The target is an HTH LytTR-type domain-containing protein from Paenibacillus.

Target sequence: MISVTISPDRGEKLLEVDTILFIESQSSIQRIAMHTFDGVFYTVGPLGYWEMLFNNEGYRFYNVDRSYTINVDKLTGINFAFKLAEFANVQINKKMTCTMAGRRFNKVAEELRVLNPGIVISR

Starting nanobody, numbered sequentially along its chain: QLQLVESGGGLVQAGGSLRLSCTASGSSDYMGWFRQGPGKEREFVASIDVADGRTYYVDSVKGRFTISRDNAKNTLYLQMNSLKSEDTAVYYCAALVLTVLRRITHWGKGTRVTVSS

Every structure and every effect on binding described here comes from computation rather than experiment.

## Positions 31 and 94

What happens when the nanobody takes two replacements, methionine 31 to leucine and alanine 94 to threonine?

The variant ranks far worse than the start and cannot be placed reliably on the target. Originally, Ala94, at the base of CDR3, rests against the target's loop residue Phe82, which Met31 only grazes. A branched, polar threonine may fit poorly against that ring.

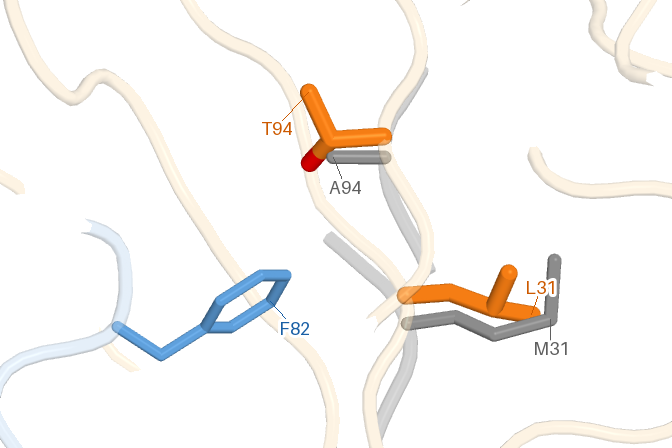
Methionine 31 to leucine and alanine 94 to threonine near target Phe82, with old side chains gray, new ones orange and target residues blue. These views use one predicted model apiece and draw its polar contacts as dashes; some don't hold up in repeat predictions, and the text doesn't count them.

## Positions 54 and 95

How do arginine 54 to tyrosine and alanine 95 to phenylalanine fare?

They are predicted to be strongly deleterious, leaving no dependable model of the complex. Arg54, in CDR2, forms a salt bridge with target Glu24 and a hydrogen bond with target Tyr68. Tyrosine cannot supply that charge, and phenylalanine may be too large where Ala95 just brushes target Phe82.

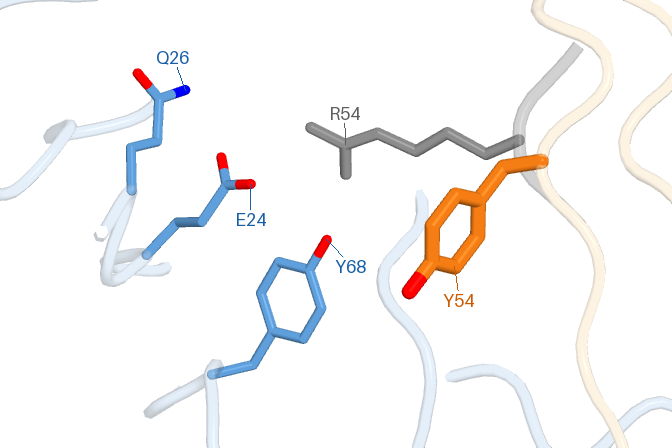
Arginine 54 to tyrosine beside target Glu24, Gln26 and Tyr68.

## Positions 47 and 98

What about serine 47 to aspartate with leucine 98 to alanine?

This variant is predicted to bind far worse, and its placement is uncertain. Ser47 lies against target Phe82, where burying a charge is probably costly. Leu98 meets target Lys95 through packing and a backbone hydrogen bond; alanine could keep the bond but offers much less surface.

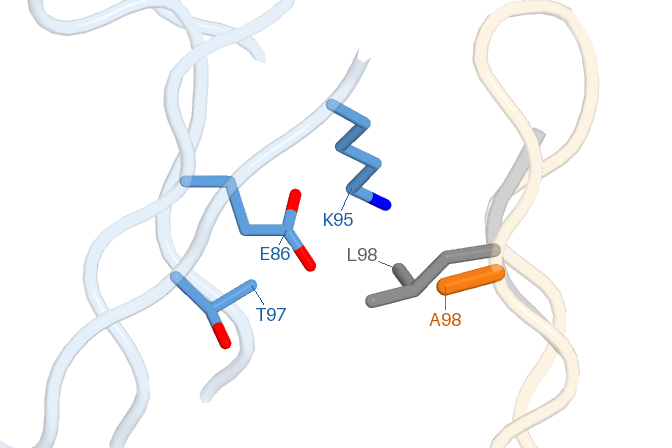
Leucine 98 to alanine near target Glu86, Lys95 and Thr97.

## Positions 47 and 56

What comes of serine 47 to isoleucine and tyrosine 56 to histidine?

The pair ranks far worse, with no trustworthy binding arrangement. Isoleucine is hydrophobic, but may need more room than Ser47 occupies beside target Phe82. Histidine also puts a smaller, more polar ring where Tyr56 leans on target Thr99.

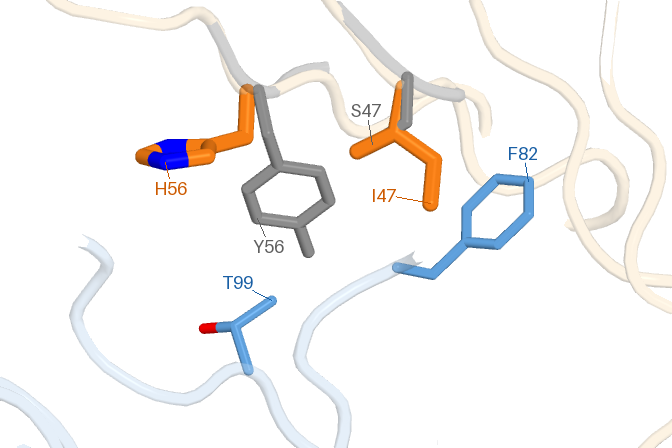
Serine 47 to isoleucine and tyrosine 56 to histidine, overlaid on the earlier pose with target Phe82 and Thr99.

## Positions 54 and 96

How does the design respond to arginine 54 to aspartate and leucine 96 to isoleucine?

Predicted binding is far worse, and the model settles on no clear orientation. Aspartate would face target Glu24 with a like charge, plausibly turning attraction into repulsion. Isoleucine branches nearer the backbone and may disturb the fit that Leu96 has against target Asn79 and Phe82.

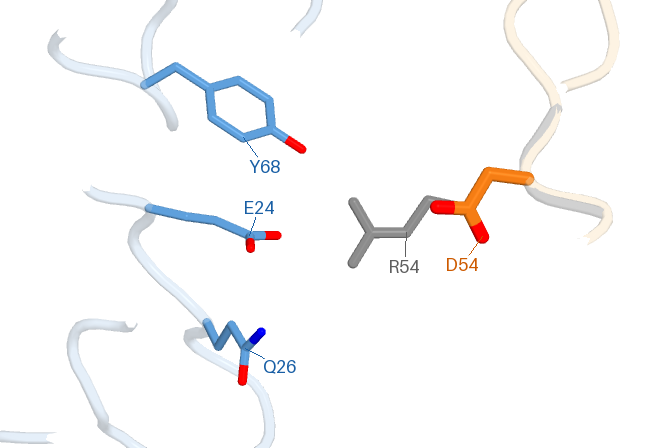
Arginine 54 to aspartate, overlaid on the earlier pose with target Glu24, Gln26 and Tyr68.

## Positions 32 and 94

What is the effect of glycine 32 to isoleucine plus alanine 94 to leucine?

It is predicted to be strongly deleterious, and no reliable complex emerges. Gly32 skims target Phe82, while Ala94 sits against it. These small residues probably leave space for the ring that larger ones would fill.

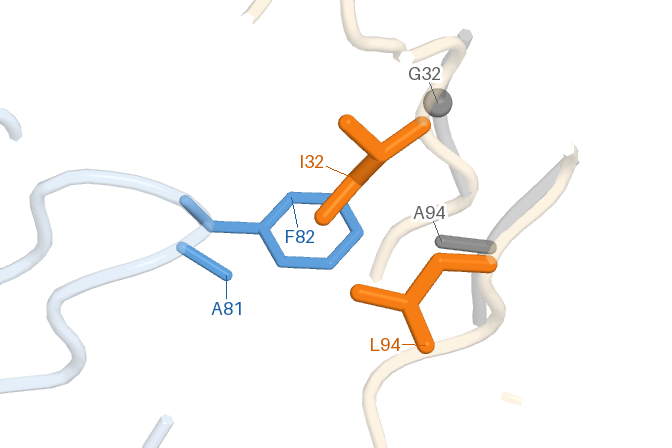
Glycine 32 to isoleucine and alanine 94 to leucine, overlaid on the earlier pose with target Ala81 and Phe82.

## Positions 98 and 105

Where does a variant with leucine 98 to phenylalanine and threonine 105 to serine rank?

It ranks far worse than the start, which remains the best design so far. A rigid ring may not reproduce the fit of Leu98 against target Lys95, while Thr105 has only light contact with target Asn79, Phe82 and Arg123. The variant's geometry is too uncertain to show the cause.

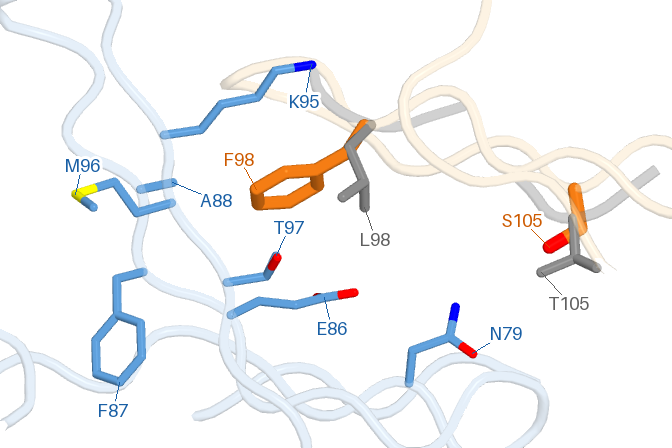
Leucine 98 to phenylalanine and threonine 105 to serine, with target residues including Asn79, Glu86, Lys95 and Thr97.

## Positions 49 and 101

What do aspartate 49 to asparagine and leucine 101 to threonine do?

They are predicted to be beneficial, and both are carried forward. Neither residue at position 49 touches the target consistently, and the packing of Leu101 on target Val90 dwindles to a light touch with threonine. The contacts therefore do not explain the gain.

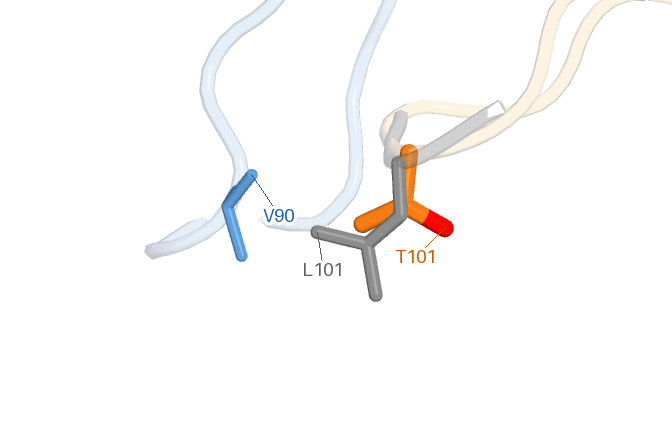
Leucine 101 to threonine beside target Val90.

## Positions 30 and 103

How do tyrosine 30 to arginine and arginine 103 to serine compare with the best design so far?

The variant ranks better and takes its place. In CDR1, Arg30 does what tyrosine did, lying against target Phe82 and Leu84 and hydrogen bonding to Thr97. Ser103 gives up arginine's salt bridge to target Glu86 and contact with Ser122, and instead hydrogen bonds to target Asn79 and Glu86.

Nearby, the backbone bond to target Lys95 passes from nanobody Leu98 to Thr99 and Arg102. Nanobody Asp29 loses its salt bridge to that lysine, and Leu96 leaves target Asn79. The smaller serine may let CDR3 settle differently.

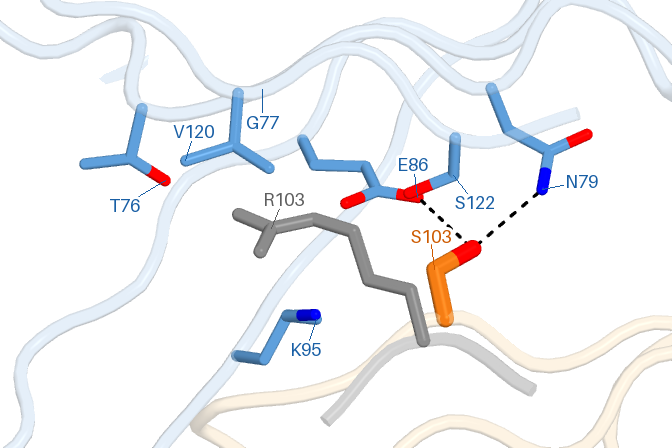
Arginine 103 to serine among target residues including Asn79, Glu86, Lys95 and Ser122.

## Positions 47 and 96

What follows from serine 47 to tyrosine with leucine 96 to isoleucine?

The nanobody is predicted to bind far worse, and in a different pose. Both positions leave target Phe82: Tyr47 meets target Gly48, Glu51 and Met52, hydrogen bonding to the glutamate, while Ile96 meets target Met52 and Asn55. Tyrosine may simply not fit at the original site.

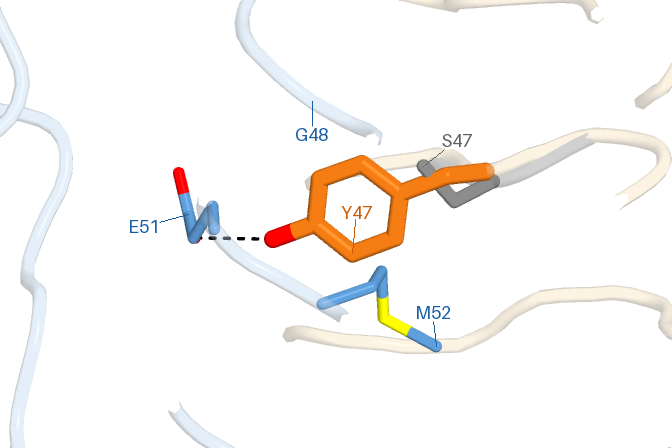
Serine 47 to tyrosine with target Gly48, Glu51 and Met52, the earlier nanobody overlaid on the variant's pose.

## Positions 96 and 100

And leucine 96 to asparagine with valine 100 to leucine?

This combination ranks far worse. Asn96 still touches target Phe82, but a polar amide is probably a poorer partner for the ring. Leu100 keeps valine's contacts with target Val90 and Asn93 and adds Lys94. The backbone bond to target Lys95 shifts from nanobody Thr99 and Arg102 back to Leu98, and the Asp29 salt bridge returns.

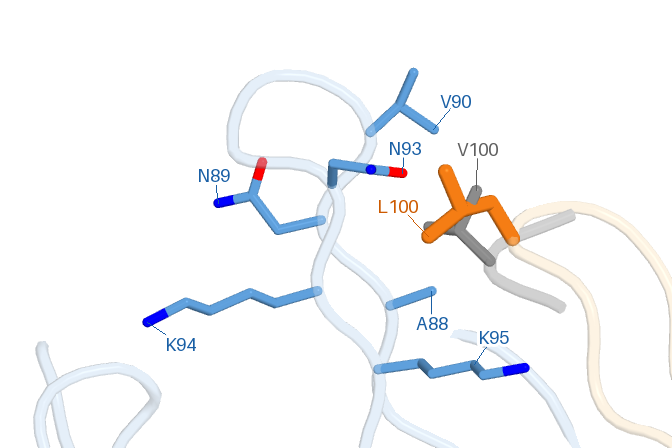
Valine 100 to leucine near target Val90, Asn93, Lys94 and Lys95.

## Positions 101 and 103

What is predicted for threonine 101 to aspartate and serine 103 to glutamine?

The prediction is strongly deleterious. Asp101 loses threonine's faint contacts with target Val90 and Lys95. Gln103 keeps a hydrogen bond to target Glu86 but reaches Ser122 instead of Asn79, and nanobody Arg102 loses its backbone bond to target Lys95. The longer side chain may displace the loop, though the new charge could also matter.

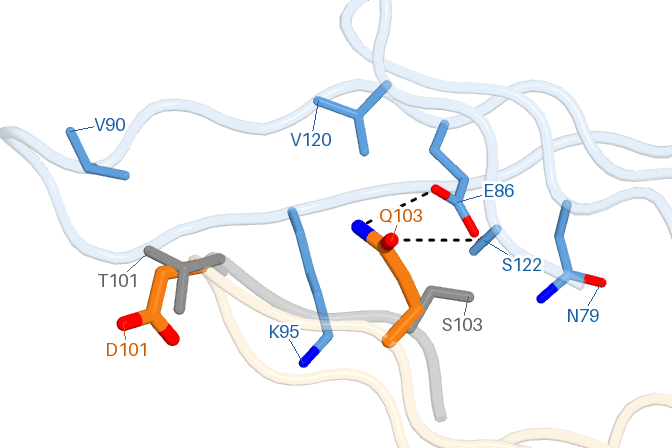
Threonine 101 to aspartate and serine 103 to glutamine near target Asn79, Glu86, Val90, Lys95 and Ser122.

## Positions 94 and 96

How does alanine 94 to phenylalanine work alongside leucine 96 to valine?

Together they rank far worse, with no convincing placement on the target. Both original residues press against target Phe82. Phenylalanine probably crowds that ring, while the shorter valine may fail to reach it.

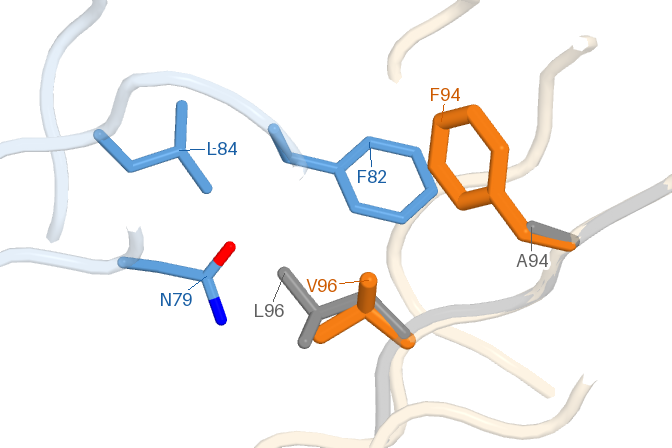
Alanine 94 to phenylalanine and leucine 96 to valine, overlaid on the earlier pose with target Asn79, Phe82 and Leu84.

## Positions 101 and 103 again

What if threonine 101 to leucine and serine 103 to arginine restore the starting residues?

The variant is predicted to bind far worse. Leu101 regains target Val90, nanobody Arg103 regains its salt bridge to target Glu86, and the earlier contacts of nanobody Asp29, Leu96 and Leu98 return. However, nanobody Thr99 and Arg102 lose their backbone bonds to target Lys95, suggesting that the loop arrangement matters more than the recovered salt bridges.

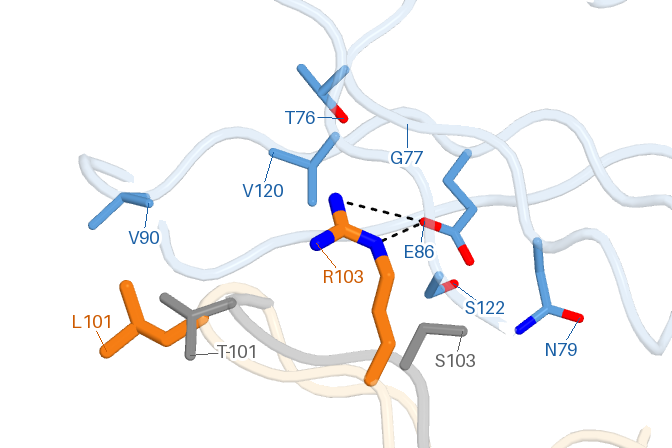
Threonine 101 to leucine and serine 103 to arginine near target Asn79, Glu86, Val90 and Ser122.

## Positions 30 and 102

What results from arginine 30 to tyrosine and arginine 102 to glutamate?

The variant ranks better and becomes the best design so far. Tyr30 keeps the contacts with target Phe82, Leu84 and Thr97, and Glu102 keeps the bond to target Lys95, which uses the backbone. Nanobody Leu96 also regains target Asn79. A negative charge may suit the nearby lysine, but no new salt bridge appears, and neither replacement is tested alone.

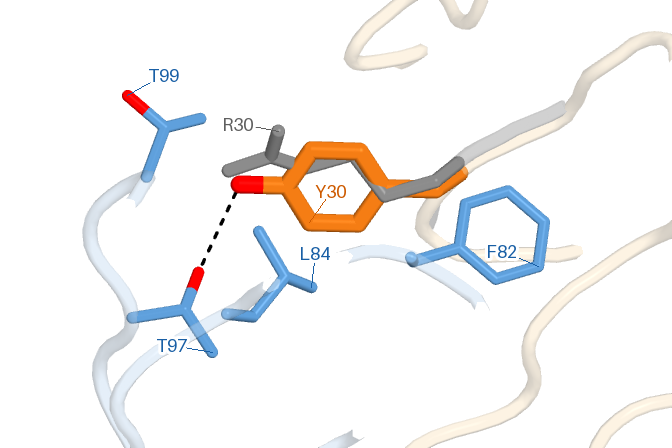
Arginine 30 to tyrosine beside target Phe82, Leu84, Thr97 and Thr99.

## Positions 96 and 105

How do leucine 96 to tyrosine and threonine 105 to tyrosine turn out?

They are predicted to be strongly deleterious. Both tyrosines retain contact with target Phe82 and hydrogen bond to Asn79; Tyr96 also reaches target Leu84 and Glu86, and Tyr105 target Ala81 and Arg123. Meanwhile, nanobody Ser103 trades target Asn79 for Ser122, and Leu98 and Glu102 lose their hold on target Lys95. The rings seem to gain contacts at the expense of the rest of CDR3.

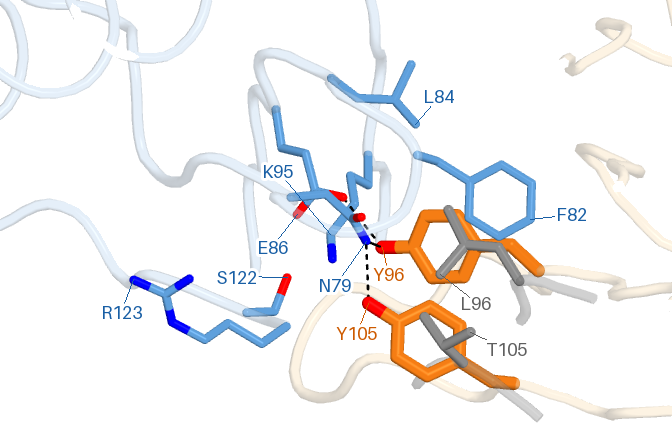
Leucine 96 to tyrosine and threonine 105 to tyrosine near target Asn79, Phe82, Leu84, Glu86 and Arg123.

## Positions 100 and 103

What happens with valine 100 to leucine and serine 103 to alanine?

The variant ranks worse and is not kept. Leu100 again adds contact with target Lys94, but alanine lacks the hydroxyl for bonding to target Asn79 and Glu86, and nanobody Leu98 slips off target Lys95. These losses plausibly outweigh the extra packing.

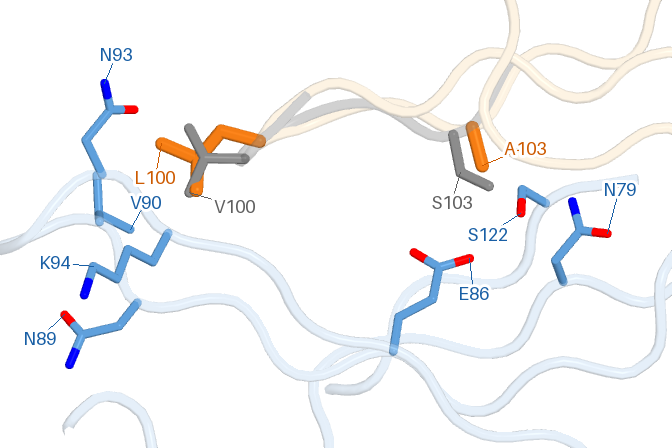
Valine 100 to leucine and serine 103 to alanine near target Asn79, Glu86, Val90, Asn93 and Lys94.

## The overall best

Which design ranks best overall?

It is the one carrying aspartate 49 to asparagine, leucine 101 to threonine, arginine 102 to glutamate and arginine 103 to serine, with position 30 back to tyrosine. It ranks far better than the start, and its interface is predicted with confidence.

Final sequence: QLQLVESGGGLVQAGGSLRLSCTASGSSDYMGWFRQGPGKEREFVASINVADGRTYYVDSVKGRFTISRDNAKNTLYLQMNSLKSEDTAVYYCAALVLTVTESITHWGKGTRVTVSS

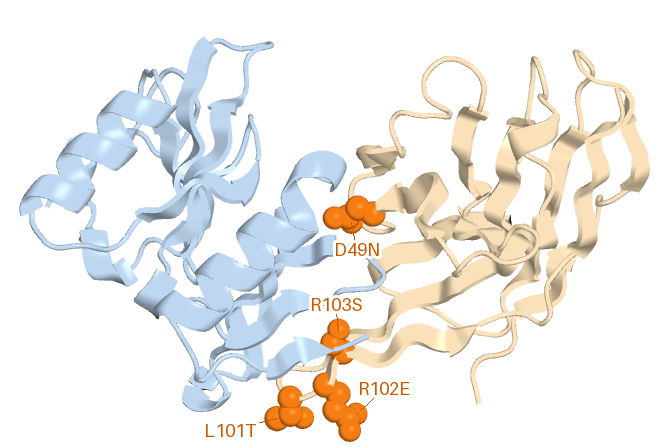
The whole final complex, with the target pale blue, the nanobody pale orange and side chains that differ from the start as orange spheres.

What does this target want from a binder?

The predictions favor a close-fitting pocket around target Phe82: aromatic Tyr30 and Phe34, small Ser47 and Ala94, and hydrophobic Leu96, edged by Thr105, with Trp107 against target Ala81. Position 30 also accepts arginine. Beyond the pocket, the best design keeps positive Arg54 opposite target Glu24, negative Asp59 opposite target Arg103, and Tyr56 on target Thr99.

In CDR3, the predictions favor a small hydrogen-bonding residue at 103 for target Asn79 and Glu86, together with threonine at 101. This accompanies backbone bonds from positions 99 and 102 to target Lys95, with Leu98 against that lysine and Val100 against target Val90 and Asn93.

They disfavor variants that enlarge positions 47 or 94, replace Leu96 or Leu98, remove the positive charge at 54, or put a long side chain at 103, even where new contacts appear. Because every replacement is tried with a partner, these preferences for individual positions remain inferences.